# Minibinder variants against adenylyl-sulfate kinase

The target was a bacterial adenylyl-sulfate kinase.

Target sequence: MTFRFDPPKLVDNDYKLTKSVKSRDLFKPTGLITRQNREARNRHRSYIIWLTGLSGSGKSTIARELERVLFEKKYQVMILDGDIVRHGLNSDLGFSLEDRKENIRRIGETARLLMEAGIITICAFISPYSSDRKRVREIVPEGEFIEIFVDCPLEECERRDPKGLYKKARSGLIKNFTGIDDPFEMPNKPEILIDTQKLTVEESVNKILKYLSKNSYFLDPAEV

Starting binder sequence: MSILDELEDLLEYQENKKPPSDFDDEDYHMFEILAMQLDADGSDRAKRLRRRLNDFLERAFSA

All structures, and all gains, losses and neutral effects, were computational estimates rather than measurements.

## 1. D25→E

Binder D25, in helix 2, rested against target F125 and hydrogen-bonded to the backbone of I126. With D25→E, the binder was predicted to bind less tightly than the starting design, which remained the template, the best design so far. The variant could not be placed reliably. Glutamate kept the charge, so its extra length was the likely problem.

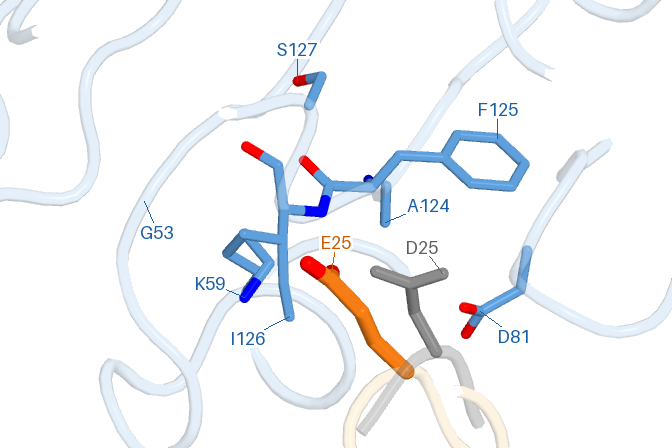
D25→E overlaid on the template's pose, with the old side chain gray, the new one orange, and target residues including F125 and I126 blue. These views use one predicted model apiece and draw its polar contacts as dashes; the text counts only contacts that most of the models share.

## 2. E32→G

Binder E32, in helix 2, lay against target F95. E32→G was likely beneficial for binding, and the variant became the template. Glycine only grazed F95, so the gain may have come from clearing a bulky, charged group away from a nonpolar ring.

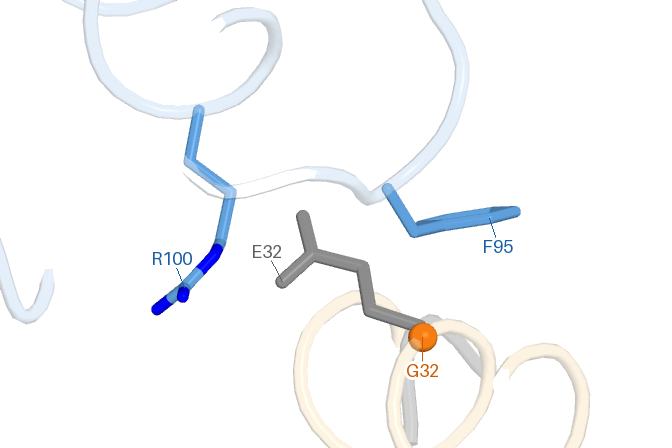
E32→G beside target F95 and R100.

## 3. P20→D + D25→N + Y28→S

Binder loop residue P20 brushed target D83. In helix 2, D25 engaged target F125 and I126, while Y28 contacted target G82, D83 and R86 and hydrogen-bonded to D83. Given these mutations, the binder was expected to bind far less strongly, and the template stayed. No dependable pose emerged. Losing the aspartate's charge or the aromatic ring could have hurt, but the effects could not be separated.

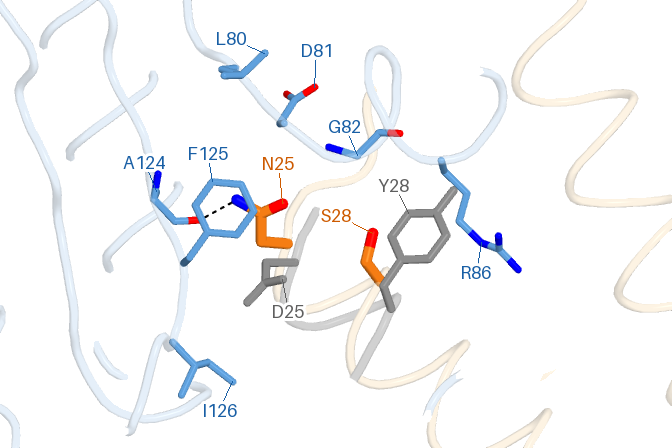
D25→N and Y28→S near target G82, R86, F125 and I126.

## 4. Y28→W

This mutation enlarged binder Y28, the helix 2 ring lying on target G82, D83 and R86. In the Y28→W variant, predicted recognition about equaled that of the template, which was kept. Tryptophan touched target G82, R86 and F95 and retained the hydrogen bond to D83. Binder D27 gained a salt bridge to target K163, and binder M36 reached target F95, without net benefit. Either aromatic hydrogen-bond donor seemed to serve here.

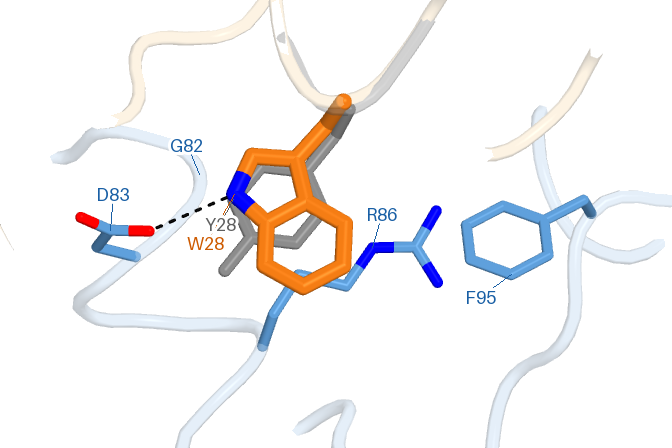
Y28→W with target G82, D83, R86 and F95.

## 5. I33→Q

Binder I33, in helix 2, nestled against target loop residues I174, N176 and F177. In the I33→Q variant, the modelled association was weaker, and the mutation was dropped. Its binding geometry was uncertain. A polar amide probably suited this largely hydrophobic patch less well than a branched hydrocarbon did.

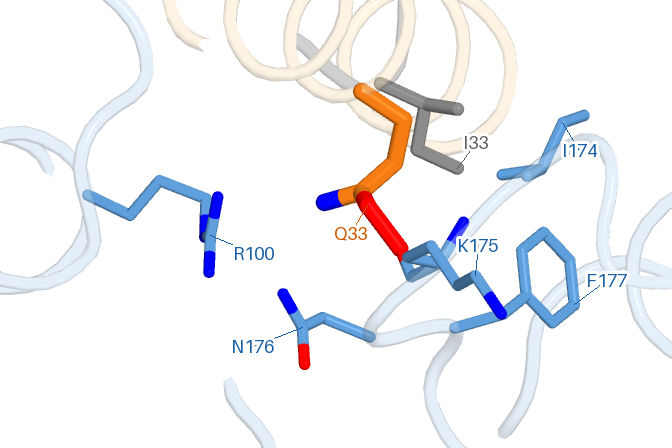
I33→Q near target I174, N176 and F177.

## 6. E26→L

Binder E26, in helix 2, touched target S55 and I126, hydrogen-bonded to the G56 backbone and formed a salt bridge with K59. E26→L was a probable large impairment, so the template stood. The variant had no trustworthy pose. Leucine could supply neither polar interaction, which suggested that the site needed a carboxylate.

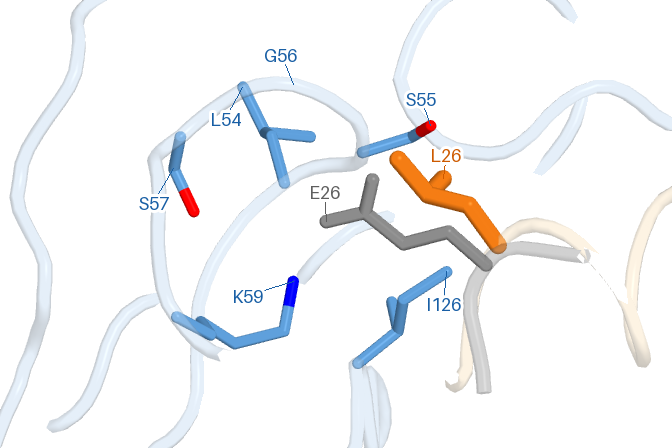
E26→L overlaid on the template's pose, near target S55, G56, K59 and I126.

## 7. Q37→Y

Binder Q37, in helix 2, lay along target I174 and K175 and hydrogen-bonded to the backbones of L173 and K175. With Q37→Y, the binder was predicted to bind far less tightly, and the mutation was discarded. Its contacts could not be established. A large, rigid ring presumably could not reproduce the amide's fit against the loop backbone.

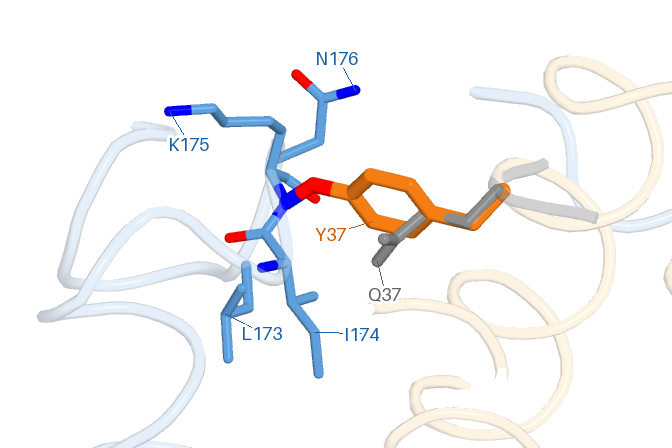
Q37→Y beside target L173, I174, K175 and N176.

## 8. E26→D

This mutation shortened binder E26, the helix 2 acid that engaged target S55, G56, K59 and I126. Relative to the template, E26→D was predicted to be highly beneficial, and it was carried forward with E32→G.

Aspartate kept the S55 contact, the G56 backbone hydrogen bond and the K59 salt bridge. Contact with I126 disappeared, as did a hydrogen bond from binder H29 to target T178. The contacts alone did not explain the gain. Perhaps the shorter acid fitted with less strain, or gave up less flexibility on binding.

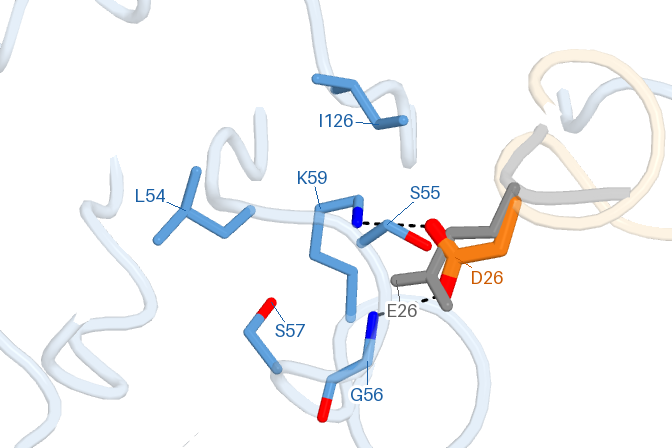
E26→D with target S55, G56, K59 and I126.

## 9. I3→M

Binder I3, in helix 1, leaned on target L173. After I3→M, the binder was expected to bind about as strongly, and the template was unchanged. Methionine only skimmed L173, and binder L57 lost contact with target F95. These contacts apparently contributed little.

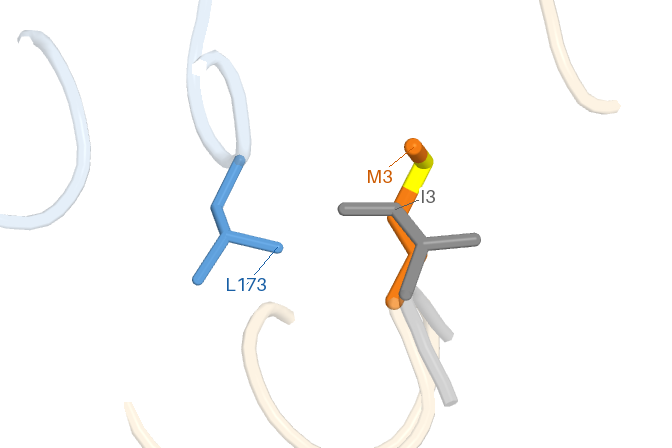
I3→M beside target L173.

## 10. D26→S

Binder D26, in helix 2, engaged target S55, the G56 backbone and K59. In the D26→S variant, computed recognition was far poorer, so aspartate stayed. Serine still touched S55 but lost the hydrogen bond and salt bridge. Binder H29 regained its bond to target T178, while binder D22 and M30 lost contact with target R64 and F177, respectively. As with leucine, the missing carboxylate was the likely cause: being small and polar was not enough.

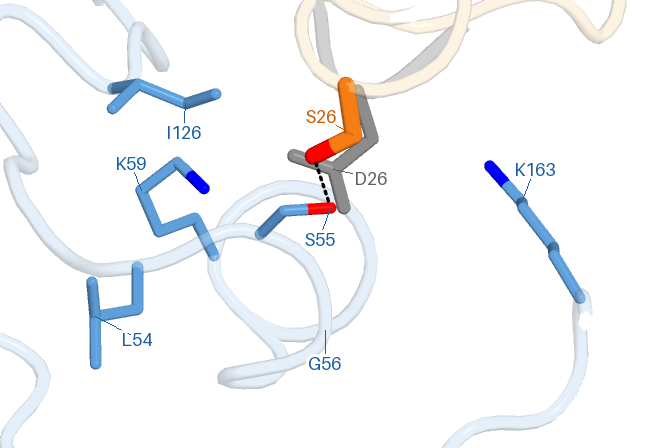
D26→S near target S55, G56 and K59.

## 11. D25→I

Binder D25, in helix 2, contacted target F125 and the I126 backbone, and its own backbone hydrogen-bonded to target D81. In the D25→I variant, the predicted association was far weaker, and the template held. No reliable arrangement was found. Together with the glutamate result, this suggested a need for a short side chain that could accept a hydrogen bond.

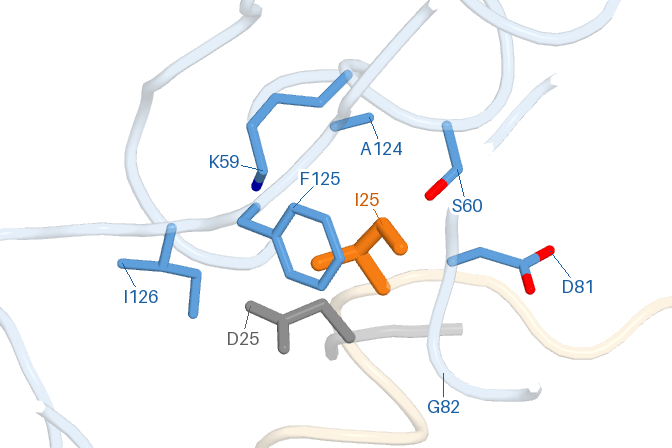
D25→I near target D81, F125 and I126.

## 12. H29→Y

Binder H29, in helix 2, sat against target I126, F177 and T178 and hydrogen-bonded to the T178 backbone. H29→Y was a probable impairment and was not retained. Tyrosine preserved those contacts and added a hydrogen bond to T178, but binder I33 and M36 both lost touch with target N176. The larger ring may have disturbed neighboring packing at a cost the new bond did not repay.

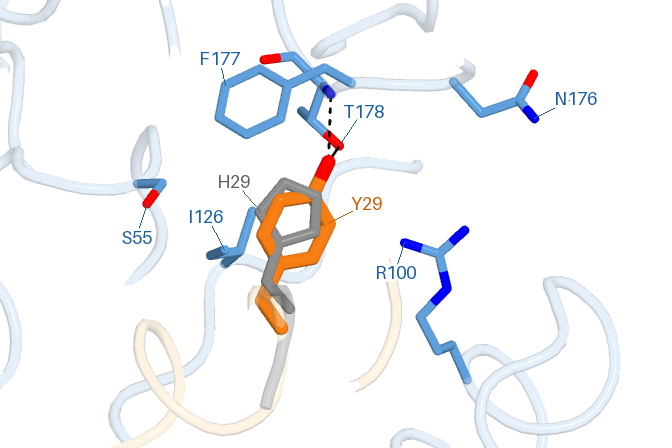
H29→Y with target I126, N176, F177 and T178.

## 13. D24→Y

Binder D24, in the loop before helix 2, touched target S60. With D24→Y, the modelled binder bound far less tightly, leaving the template in place. Tyrosine contacted target S60, R64 and D81 and hydrogen-bonded to R64. However, binder D22 lost its backbone bond to R64, and binder M30 lost contact with target F177. The added bulk may have shifted the binder, and the lost negative charge may also have mattered.

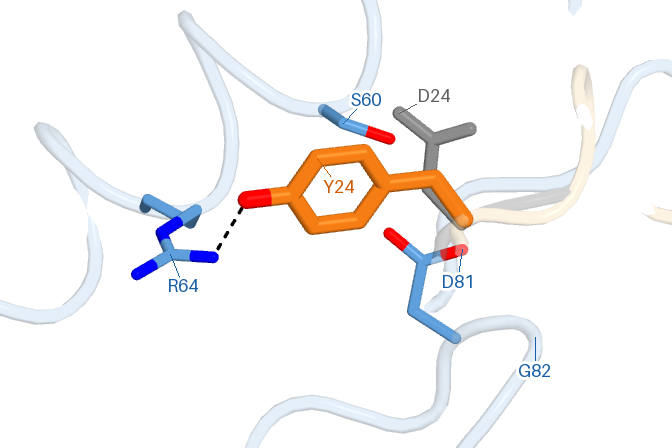
D24→Y beside target S60, R64 and D81.

## 14. D22→N + Q37→M + A60→R

The backbone of binder loop residue D22 hydrogen-bonded to target R64. Binder Q37, in helix 2, bonded to the target backbone at L173 and K175, and binder A60, in helix 3, had no stable contact. The combination was likely detrimental to binding and was set aside.

N22 now touched target D83, R60 formed a salt bridge with it, and binder F23 and Y28 gained hydrogen bonds to it. M37 still lay on target I174 and K175 but made no hydrogen bonds, and binder M30 lost contact with target F177. The lost bonds may have outweighed the gains around D83, although no single mutation could be blamed.

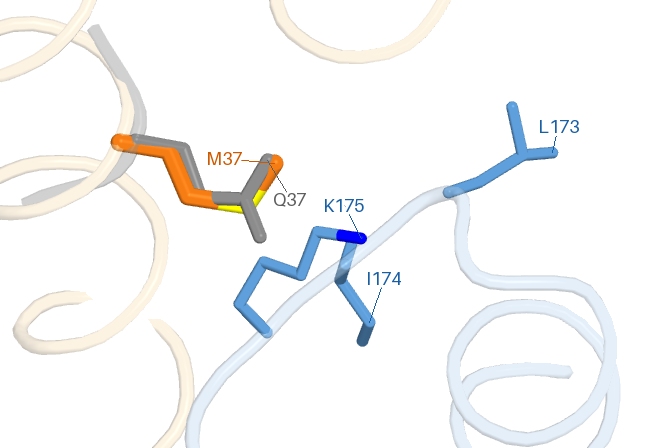
Q37→M beside target L173, I174 and K175.

## 15. M36→R

Binder M36, in helix 2, rested on target N176. Carrying M36→R, the binder was expected to bind about as strongly, so methionine remained. Arginine instead contacted target F95 and hydrogen-bonded to its backbone, while binder H29 gained a hydrogen bond to target R100. One set of contacts seemed to replace another of similar value.

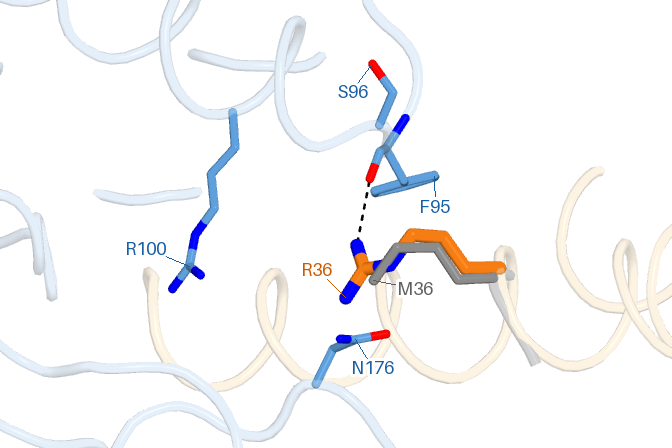
M36→R with target F95, R100 and N176.

## 16. D24→I + D26→M + F31→S

Binder loop residue D24 touched target S60. In helix 2, binder D26 engaged target S55, G56 and K59, and binder F31 lay against target F95. In the combined variant, predicted recognition was far poorer than in the template, which was retained. No credible pose was obtained. The loss matched earlier removals of the acid at position 26, but the other mutations could also have contributed.

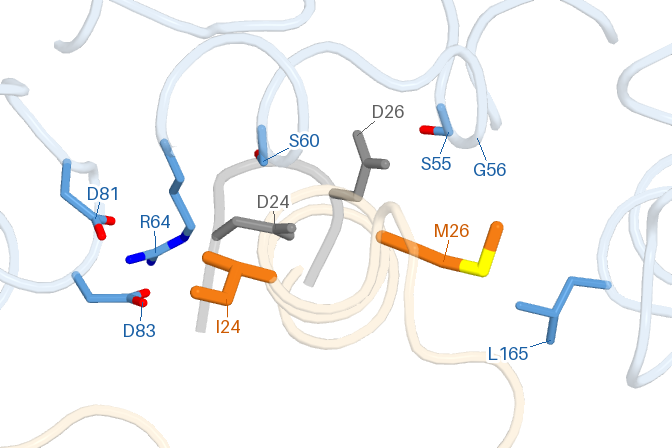
D26→M and D24→I near target S55, G56, S60 and R64.

## 17. K17→D + M30→I + F61→R

Binder loop residue K17 had no persistent contact in the template. Binder M30, in helix 2, touched target L165 and F177, and binder F61, in helix 3, touched target R86 and H87. With these mutations, the computed association was stronger, and the variant became the template.

D17 formed a salt bridge with target K163, I30 contacted only target L165, and R61 made glancing contact with target V85, R86 and S91. Binder H29 regained its hydrogen bond to target T178. Against this, binder K18 came near the like-charged K163, and binder L10 lost contact with target K168. The new charge pair plausibly helped, but no variant isolated it.

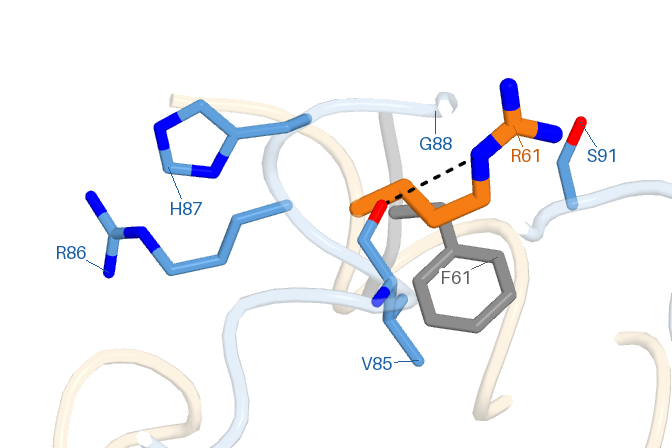
F61→R near target V85, R86, H87 and S91.

## 18. E6→R

Binder E6, in helix 1, formed a salt bridge with target K168 and touched L173. E6→R was a probable impairment, and the template was kept. Arginine still touched L173, but the salt bridge disappeared, along with a hydrogen bond from binder H29 to target T178. Replacing an attractive charge with a like charge near K168 probably accounted for the decline.

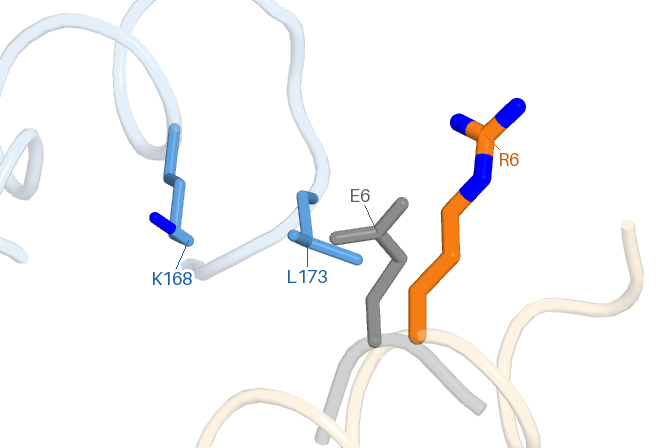
E6→R beside target K168 and L173.

## The best design and what the target favored

The best design came from trial 17 and carried K17→D + E26→D + M30→I + E32→G + F61→R. It was predicted to bind far better than the starting design, and its interface was modelled with confidence.

Final binder sequence: MSILDELEDLLEYQENDKPPSDFDDDDYHIFGILAMQLDADGSDRAKRLRRRLNDFLERARSA

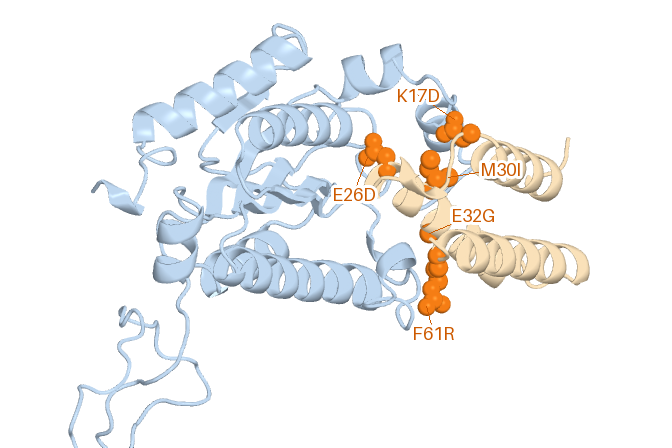
The whole final complex, with the target pale blue, the binder pale orange, and side chains that differed from the start as orange spheres.

The predictions favored an interface carried by binder helix 2 and anchored by short acids. At position 26, a carboxylate met target K59 and the G56 backbone, with aspartate well ahead of glutamate, while uncharged replacements fared badly. Position 25 also favored aspartate, next to target F125 and the I126 backbone.

Further along that helix, position 28 accepted tyrosine or tryptophan, and position 29 favored histidine over tyrosine near target F177 and T178. Glycine was preferred to glutamate at position 32, beside target F95. Against the target loop from L173 to F177, the predictions favored hydrophobic isoleucine at position 33 and hydrogen-bonding glutamine at position 37.

Outside that core, they favored acids at binder positions 6 and 24, facing target K168 and S60, respectively. An acid at position 17, facing target K163, was supported only as part of a combination. Positions 3 and 36 tolerated the replacements tried.

The changes to avoid were removing or lengthening the anchoring aspartates, making position 33 polar, reversing the charge at position 6, and placing tyrosine at 24, 29 or 37. Added contacts alone did not ensure better predicted binding, especially when established ones were lost in exchange.